Scientist: The target is a bacterial four-helix bundle protein, and the binder is a nanobody.

Target: MELVVAVYQATSKFPQNEQYGLTSQLRRAAVSVPANIAEGAARNGSKEFLHFLGIASGSLSELDTLIDLSRQLGYLENTEELNGKIDDVGGLVMGLASSIRRKL

Starting nanobody: QVQLQESGGGLVQAGGSLRLSCAASGNIHRINIMGWYRQAPGKEREFVASILSNGDTYYADSVKGRFTISRDNAKNTVYLQMNSLKPEDTAVYYCAVLDITVEGPIGLSLYWGQGTQVTVSS

Predicted structure:
Amino acid sequence: MELVVAVYQATSKFPQNEQYGLTSQLRRAAVSVPANIAEGAARNGSKEFLHFLGIASGSLSELDTLIDLSRQLGYLENTEELNGKIDDVGGLVMGLASSIRRKL
Amino acid sequence: QVQLQESGGGLVQAGGSLRLSCAASGNIHRINIMGWYRQAPGKEREFVASILSNGDTYYADSVKGRFTISRDNAKNTVYLQMNSLKPEDTAVYYCAVLDITVEGPIGLSLYWGQGTQVTVSS
């Protein structure tokens, strides 16, 4: 399952009073990940790619935090699969960013 | 739906060479990153090498100069040539494809292979 779709599906169950709160924040962070990776990949140069990977990494960290909060508030249950997707993408992004730093 | 098929793992003596292959089937979008990761017993999975769809390559410090990543875009296949192997390279090696959709809904899919064992004996 695609990461952005997974977040939209998870947040579809949130209370309506979260429409402009956690629902919006989670969905924005989810979209930011692929958008920034794509922006970095379209640029010429490793320095630019590293910059956009950093933004993507920050958005993944935000997802991680807000999913945990959502679980504590009782909006989400059984988040293992979603956490796994976020962790896997995060590890890949972090490894790539580290390699790029060494080339600079 | 993308499926990854890995091959080329095995047992080799220190100083030897192996070549890993990973073929991706299914639809992969223009912006993608193919790569190799490894996990030794009791360790976290770590980055080995990656190659972007435009051919740019990136390597972990521990393998730079010894490993070479390449890809065949026509076959959607990524290769890892591993030379001068050391016992420390012993791990399960995983192929990964990060596929980015920017036409229509923006999306991200990460695919993993099943892993192939590489064992380097001293």

Where is the site?

Colleague: On a largely hydrophobic helical surface running from target L3 past P34, I37 and F49 to L92, L96 and K103. Numbering is sequential along each chain, without an antibody scheme. Every structure and outcome here is computed, and none is measured.

Scientist: Take Y59L+L108N. In CDR2, Y59 makes a backbone hydrogen bond to target S99. In CDR3, L108 pairs backbones with target L3 and packs against L3, P34 and V89.

Colleague: This design is predicted to bind far more weakly, with no reliable placement on the target. Polar asparagine may suit that hydrophobic patch poorly, though Y59L could also contribute.

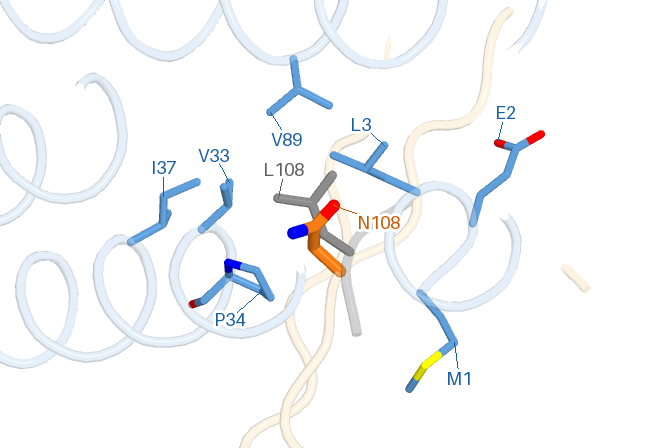
L108N near target L3, P34 and V89, with the old side chain gray, the new one orange and target residues blue. Throughout, dashed lines are the polar contacts of just the one model drawn; only those that persist from model to model count as bonds in the text.

Scientist: What about L98F+I100R in CDR3? L98 rests on target I37 and L92, and I100 on P34, I37 and A38.

Colleague: Predicted binding is much weaker, and the docking is uncertain. Phenylalanine may crowd the helices, or arginine may bury a charge without a partner.

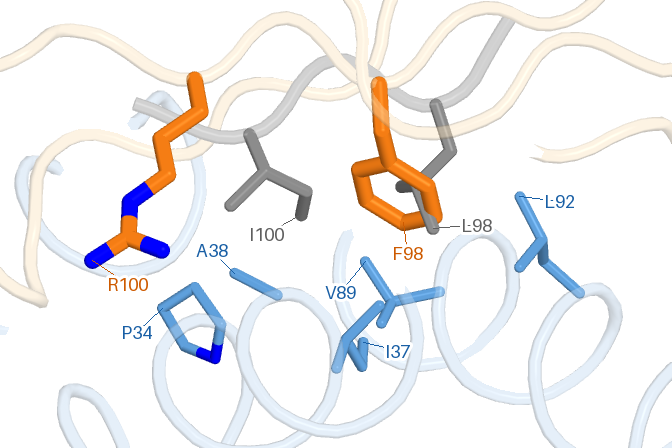
L98F+I100R beside target P34, I37, A38 and L92.

Scientist: And L52W alone? That CDR2 leucine lies against target F49.

Colleague: It is predicted to bind more weakly. Tryptophan reaches target I37, A41, F49 and L96, but nanobody L108 loses its packing on L3. Fitting the large ring may disturb the far end of the interface.

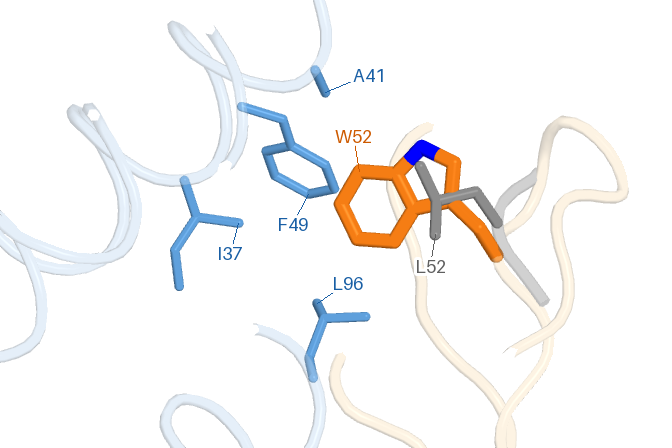
L52W among target I37, A41, F49 and L96.

Scientist: Consider I33L+L98N+G107D. I33 in CDR1 grazes target I37, F49 and L96, L98 sits on I37 and L92, and G107 in CDR3 brushes V4 and P34.

Colleague: Much weaker binding is expected, and no dependable complex emerges. Polar groups arriving at nonpolar surfaces are a plausible cause, but the three replacements cannot be separated.

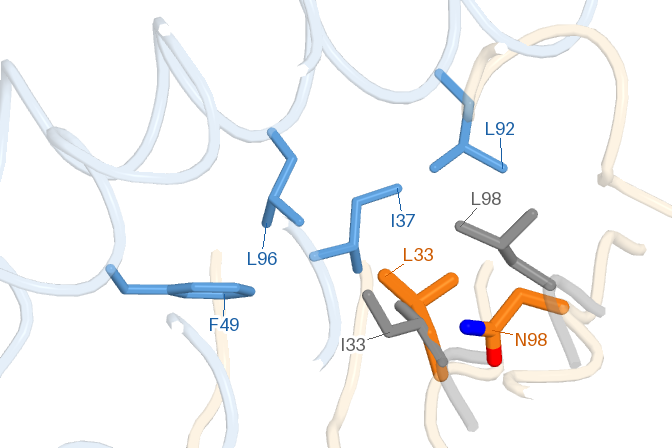
I33L and L98N laid onto the earlier pose, near target I37, F49, L92 and L96.

Scientist: How about Y59R+L108E, at the residues contacting target S99 and the L3, P34 and V89 patch?

Colleague: The nanobody is predicted to bind far more weakly, its position unresolved. Glutamate would bring charge to a hydrophobic patch near target E2, which probably hurts, although Y59R is again an unknown.

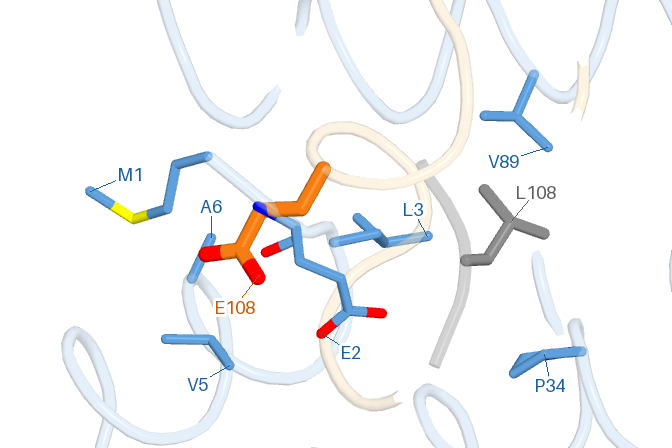
L108E laid onto the earlier pose, near target E2, L3, P34 and V89.

Scientist: Try S50T+L52W+Y59I, all in CDR2. S50 skims target L96, L52 meets F49, and Y59 bonds to S99.

Colleague: The prediction is weaker binding. T50 packs on target L96, W52 spreads as before, and framework Y37 gains a hydrogen bond to the L92 backbone. I59 keeps no lasting contact, so losing the S99 bond may offset those gains.

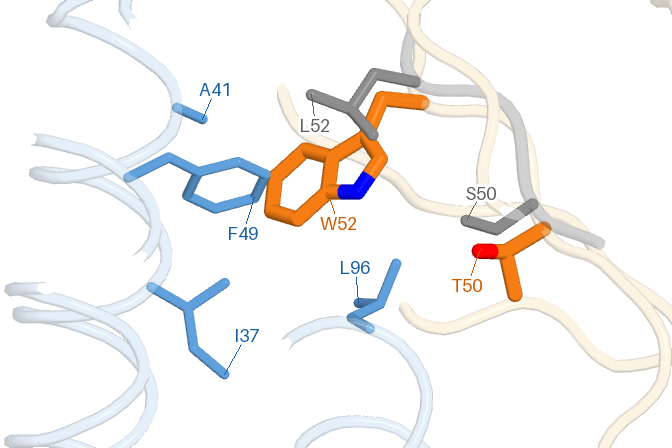
S50T and L52W beside target I37, A41, F49 and L96.

Scientist: What does N54K do? This CDR2 asparagine has no consistent contact.

Colleague: It is predicted to bind more tightly and becomes the working design. Lysine hydrogen bonds to the backbone of target A41 and R43, although nanobody L108 loses packing on L3. Its length likely brings the amino group to carbonyls that asparagine cannot easily reach.

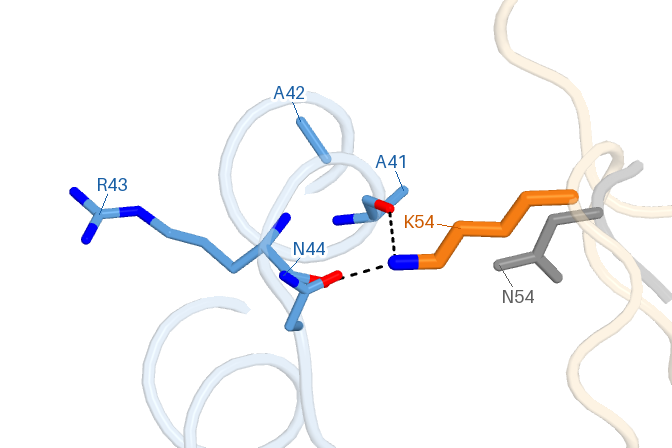
N54K near target A41, A42, R43 and N44.

Scientist: On that background, Y58L+L98E? Y58 in CDR2 covers target F49, L96 and I100, while L98 touches I37.

Colleague: Predicted binding drops sharply, leaving no trustworthy arrangement. Removing a broad aromatic ring and placing a charge against isoleucine could each spoil hydrophobic packing.

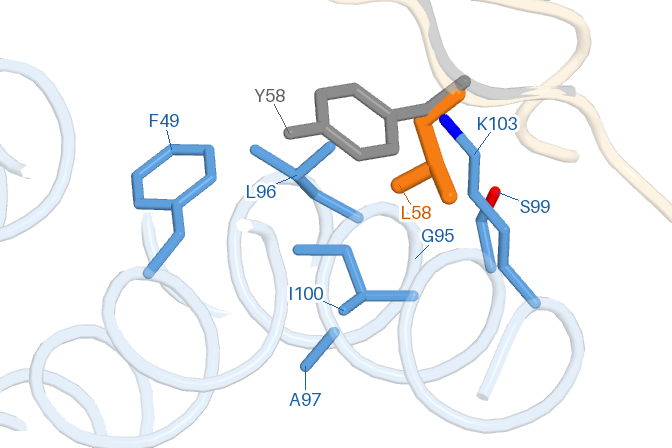
Y58L laid onto the earlier pose, near target F49, L96 and I100.

Scientist: And L52F, where leucine meets target F49?

Colleague: That is predicted to bind more weakly. Phenylalanine still touches only F49. Nanobody L108 picks up target V33, but K54 loses its R43 bond, so the ring may unsettle CDR2 for little return.

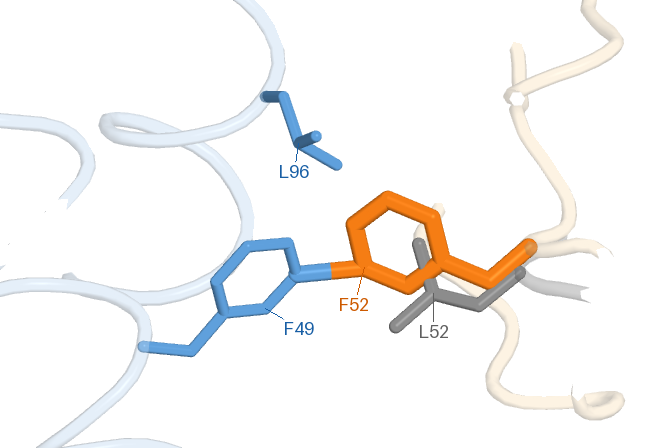
L52F beside target F49 and L96.

Scientist: What about I106K in CDR3? Isoleucine lies across target V31, P34 and A35.

Colleague: Weaker binding is predicted. Lysine keeps V31 and A35 but leaves P34. Nanobody T57 loses its bond to target K103, while L52 and L108 gain some packing. A branched hydrophobic side chain probably covers the proline better.

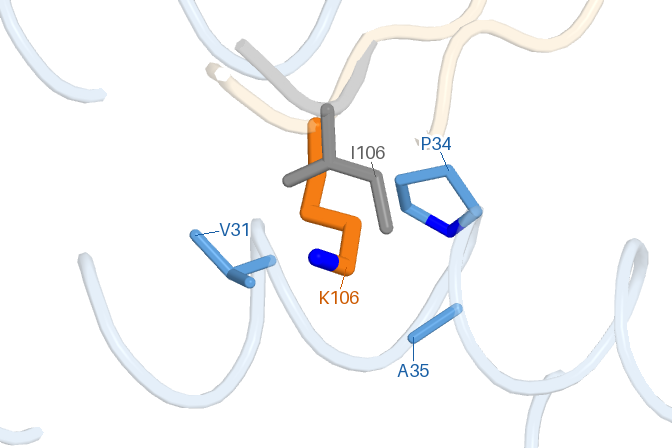
I106K against target V31, P34 and A35.

Scientist: Take S50A+Y58D+L108T. S50 is just within reach of target L96, and Y58 packs on F49, L96 and I100. L108 rests on P34 and V89, its backbone bonded to E2 and L3.

Colleague: This is expected to bind much more weakly, and the modelling settles on no clear orientation. Two large side chains become small and polar, plausibly weakening both ends of the interface.

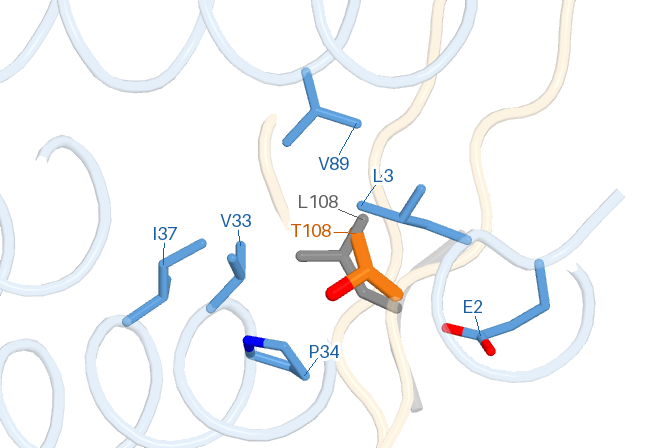
L108T near target L3, V33, P34 and V89.

Scientist: How does H29S+K54N+I106V fare? H29 in CDR1 has no stable contact, K54 bonds to target A41 and R43, and I106 covers V31, P34 and A35.

Colleague: It is predicted to bind more weakly. S29 stays clear, valine keeps isoleucine's partners, and nanobody L108 regains target L3. N54 only brushes A41, making the lost lysine bonds the likeliest cause.

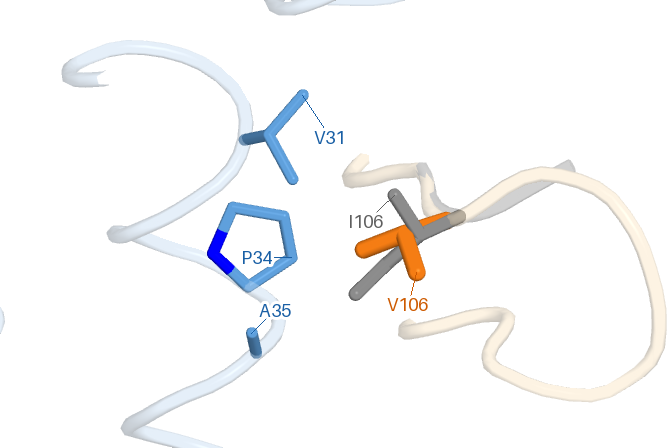
I106V against target V31, P34 and A35.

Scientist: And G107E+S109D in CDR3? Both old residues lightly touch target E2, and G107 also skims V4 and P34.

Colleague: Far weaker predicted binding. There are new contacts, including hydrogen bonds from E107 to the backbone of target L3, V4 and V5, and D109 packing on M1. But both acids sit near E2, and nanobody L108 loses its bond to it. Charge repulsion probably outweighs the gains.

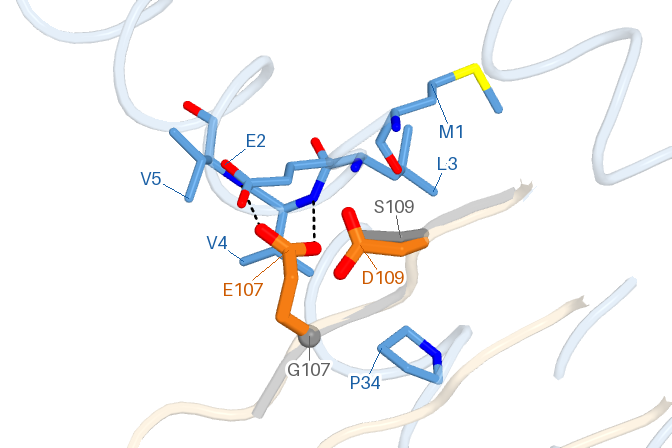
G107E+S109D near target M1, E2, L3, V4 and V5.

Scientist: What of I33V? Isoleucine makes only glancing contact with target I37, F49 and L96.

Colleague: The design is predicted to bind far more weakly. Valine no longer reaches the target consistently. The loss of such light contacts hardly explains so large an effect.

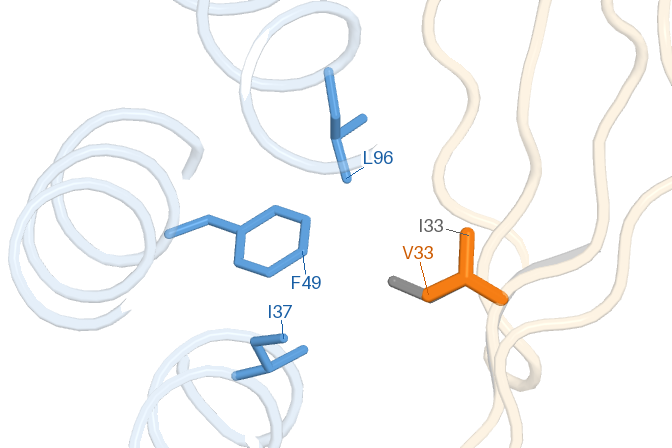
I33V facing target I37, F49 and L96.

Scientist: And I33M, from the same lightly touching isoleucine?

Colleague: Predicted binding weakens, though less than with valine. Methionine packs on target L96, while nanobody T57 loses its K103 bond. This position may need isoleucine's particular combination of length and branching.

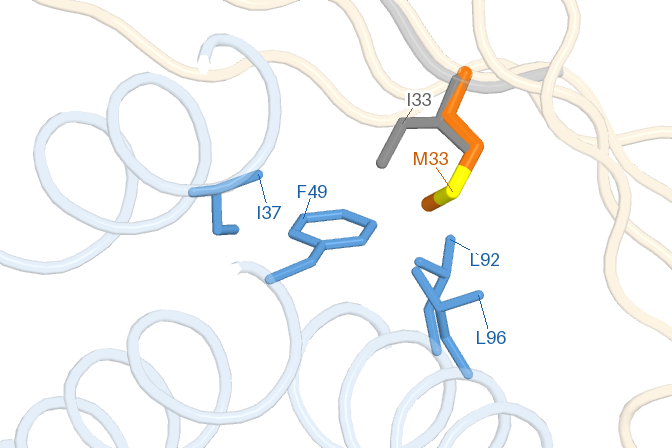
I33M near target I37, F49, L92 and L96.

Scientist: What about S109N, where serine grazes target E2?

Colleague: Predicted binding is essentially unchanged, so the working design keeps serine. Asparagine packs against E2, and being neutral, presumably avoids repelling it.

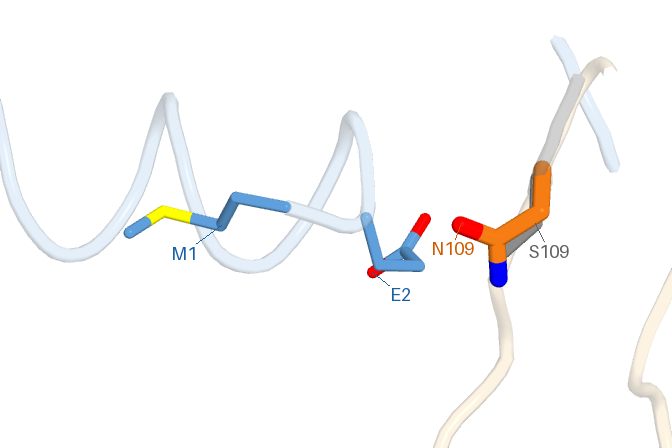
S109N beside target M1 and E2.

Scientist: Consider R30S+K54N+I106V. R30 in CDR1 makes no regular contact, K54 holds the target backbone at A41 and R43, and I106 lies on V31, P34 and A35.

Colleague: It is predicted to bind much more weakly. S30 stays off the target, N54 forms neither bond, V106 leaves A35, and T57 loses K103. Removing lysine probably contributes, but it is unclear why this fares worse than the H29S version.

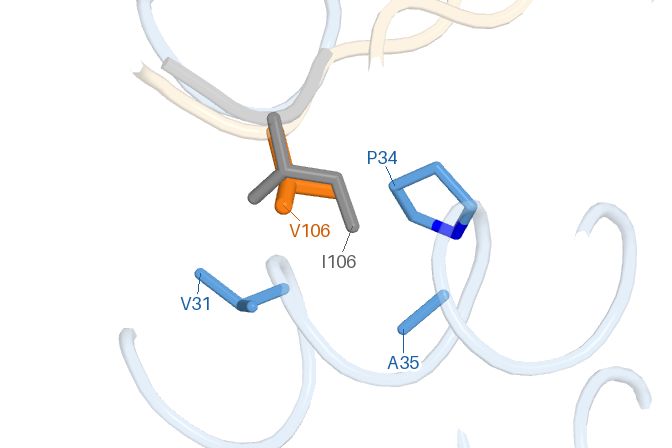
I106V beside target V31, P34 and A35.

Scientist: And S50G+L52W? S50 is at the edge of target L96, and L52 rests on F49.

Colleague: This one is predicted to bind more tightly and becomes the working design. G50 has no contact, while W52 spans target A41, F49 and L96. Nanobody I31 gains A41 and I33 gains L92 and L96, though framework F47 leaves G95 and S99, and K54 releases R43. Tryptophan's effect evidently depends on context. Glycine may give it room, but K54 was also absent from the earlier tryptophan designs.

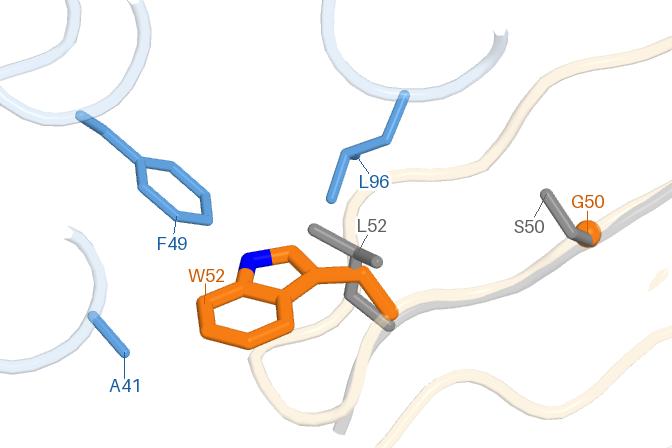
S50G+L52W near target A41, F49 and L96, with the old binder laid onto the new pose.

Scientist: What about R30S+G50S+L108I? Neither R30 nor G50 holds the target. L108 packs on L3, V33, P34 and V89, with backbone bonds to E2 and L3.

Colleague: Tighter binding is predicted, making this the working design. I108 keeps both bonds and the packing on L3 and P34, while S30 stays clear and S50 brushes L92. Nanobody D56 gains target I100, Y58 gains S98, and T57 switches its bond from S99 to R102. Framework Y37 and F47 lose contacts with D88 and L92, respectively. The nanobody may be reseating, though no single replacement can take the credit. With serine restored, W52 evidently does not require glycine at 50.

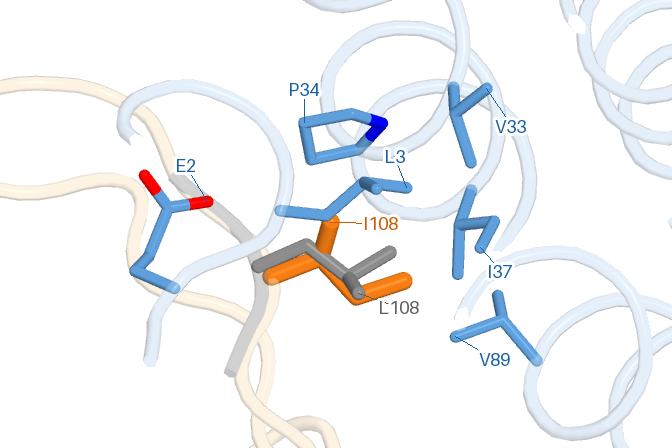
L108I near target E2, L3, P34 and V89.

Scientist: Which design is best overall?

Colleague: That one, carrying R30S+L52W+N54K+L108I. It is predicted to bind far more tightly than the start, with a confidently modelled interface.

Its sequence: QVQLQESGGGLVQAGGSLRLSCAASGNIHSINIMGWYRQAPGKEREFVASIWSKGDTYYADSVKGRFTISRDNAKNTVYLQMNSLKPEDTAVYYCAVLDITVEGPIGISLYWGQGTQVTVSS

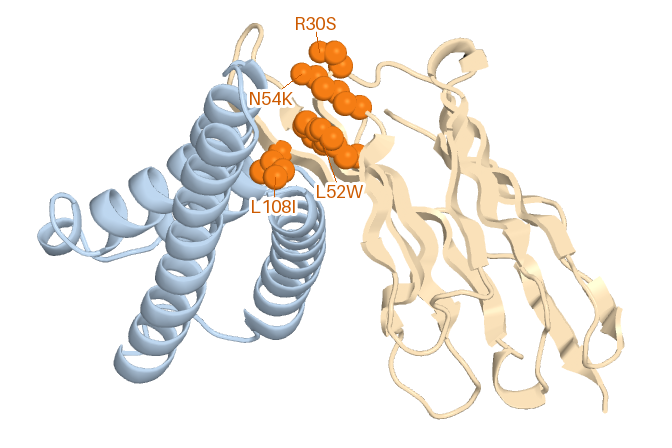
The whole final complex, with the target pale blue, the nanobody pale orange and side chains differing from the start as orange spheres.

Scientist: So what does this target want from a binder?

Colleague: The predictions favor hydrophobic coverage with polar anchors around it. Nanobody I31, I33, L98, I100 and I106 cover the helices around target P34, A38 and L92, and Y58 supplies an aromatic ring beside G95 and S98. Position 108 suits an aliphatic side chain, with its backbone paired to target L3. Tryptophan at 52 covers A41, F49 and L96, but appears in improved designs only with K54 and another change. At the edges, lysine at 54 reaches the A41 backbone, and nanobody R45 and D56 form salt bridges with target D88 and K103.

The predictions argue against acids near target E2, lysine at 106, phenylalanine at 52, and valine or methionine at 33. They also disfavor polar or charged residues at 58, 98, 100 and 108, though that evidence comes only from combined replacements. Extra contacts alone are no guarantee of tighter predicted binding.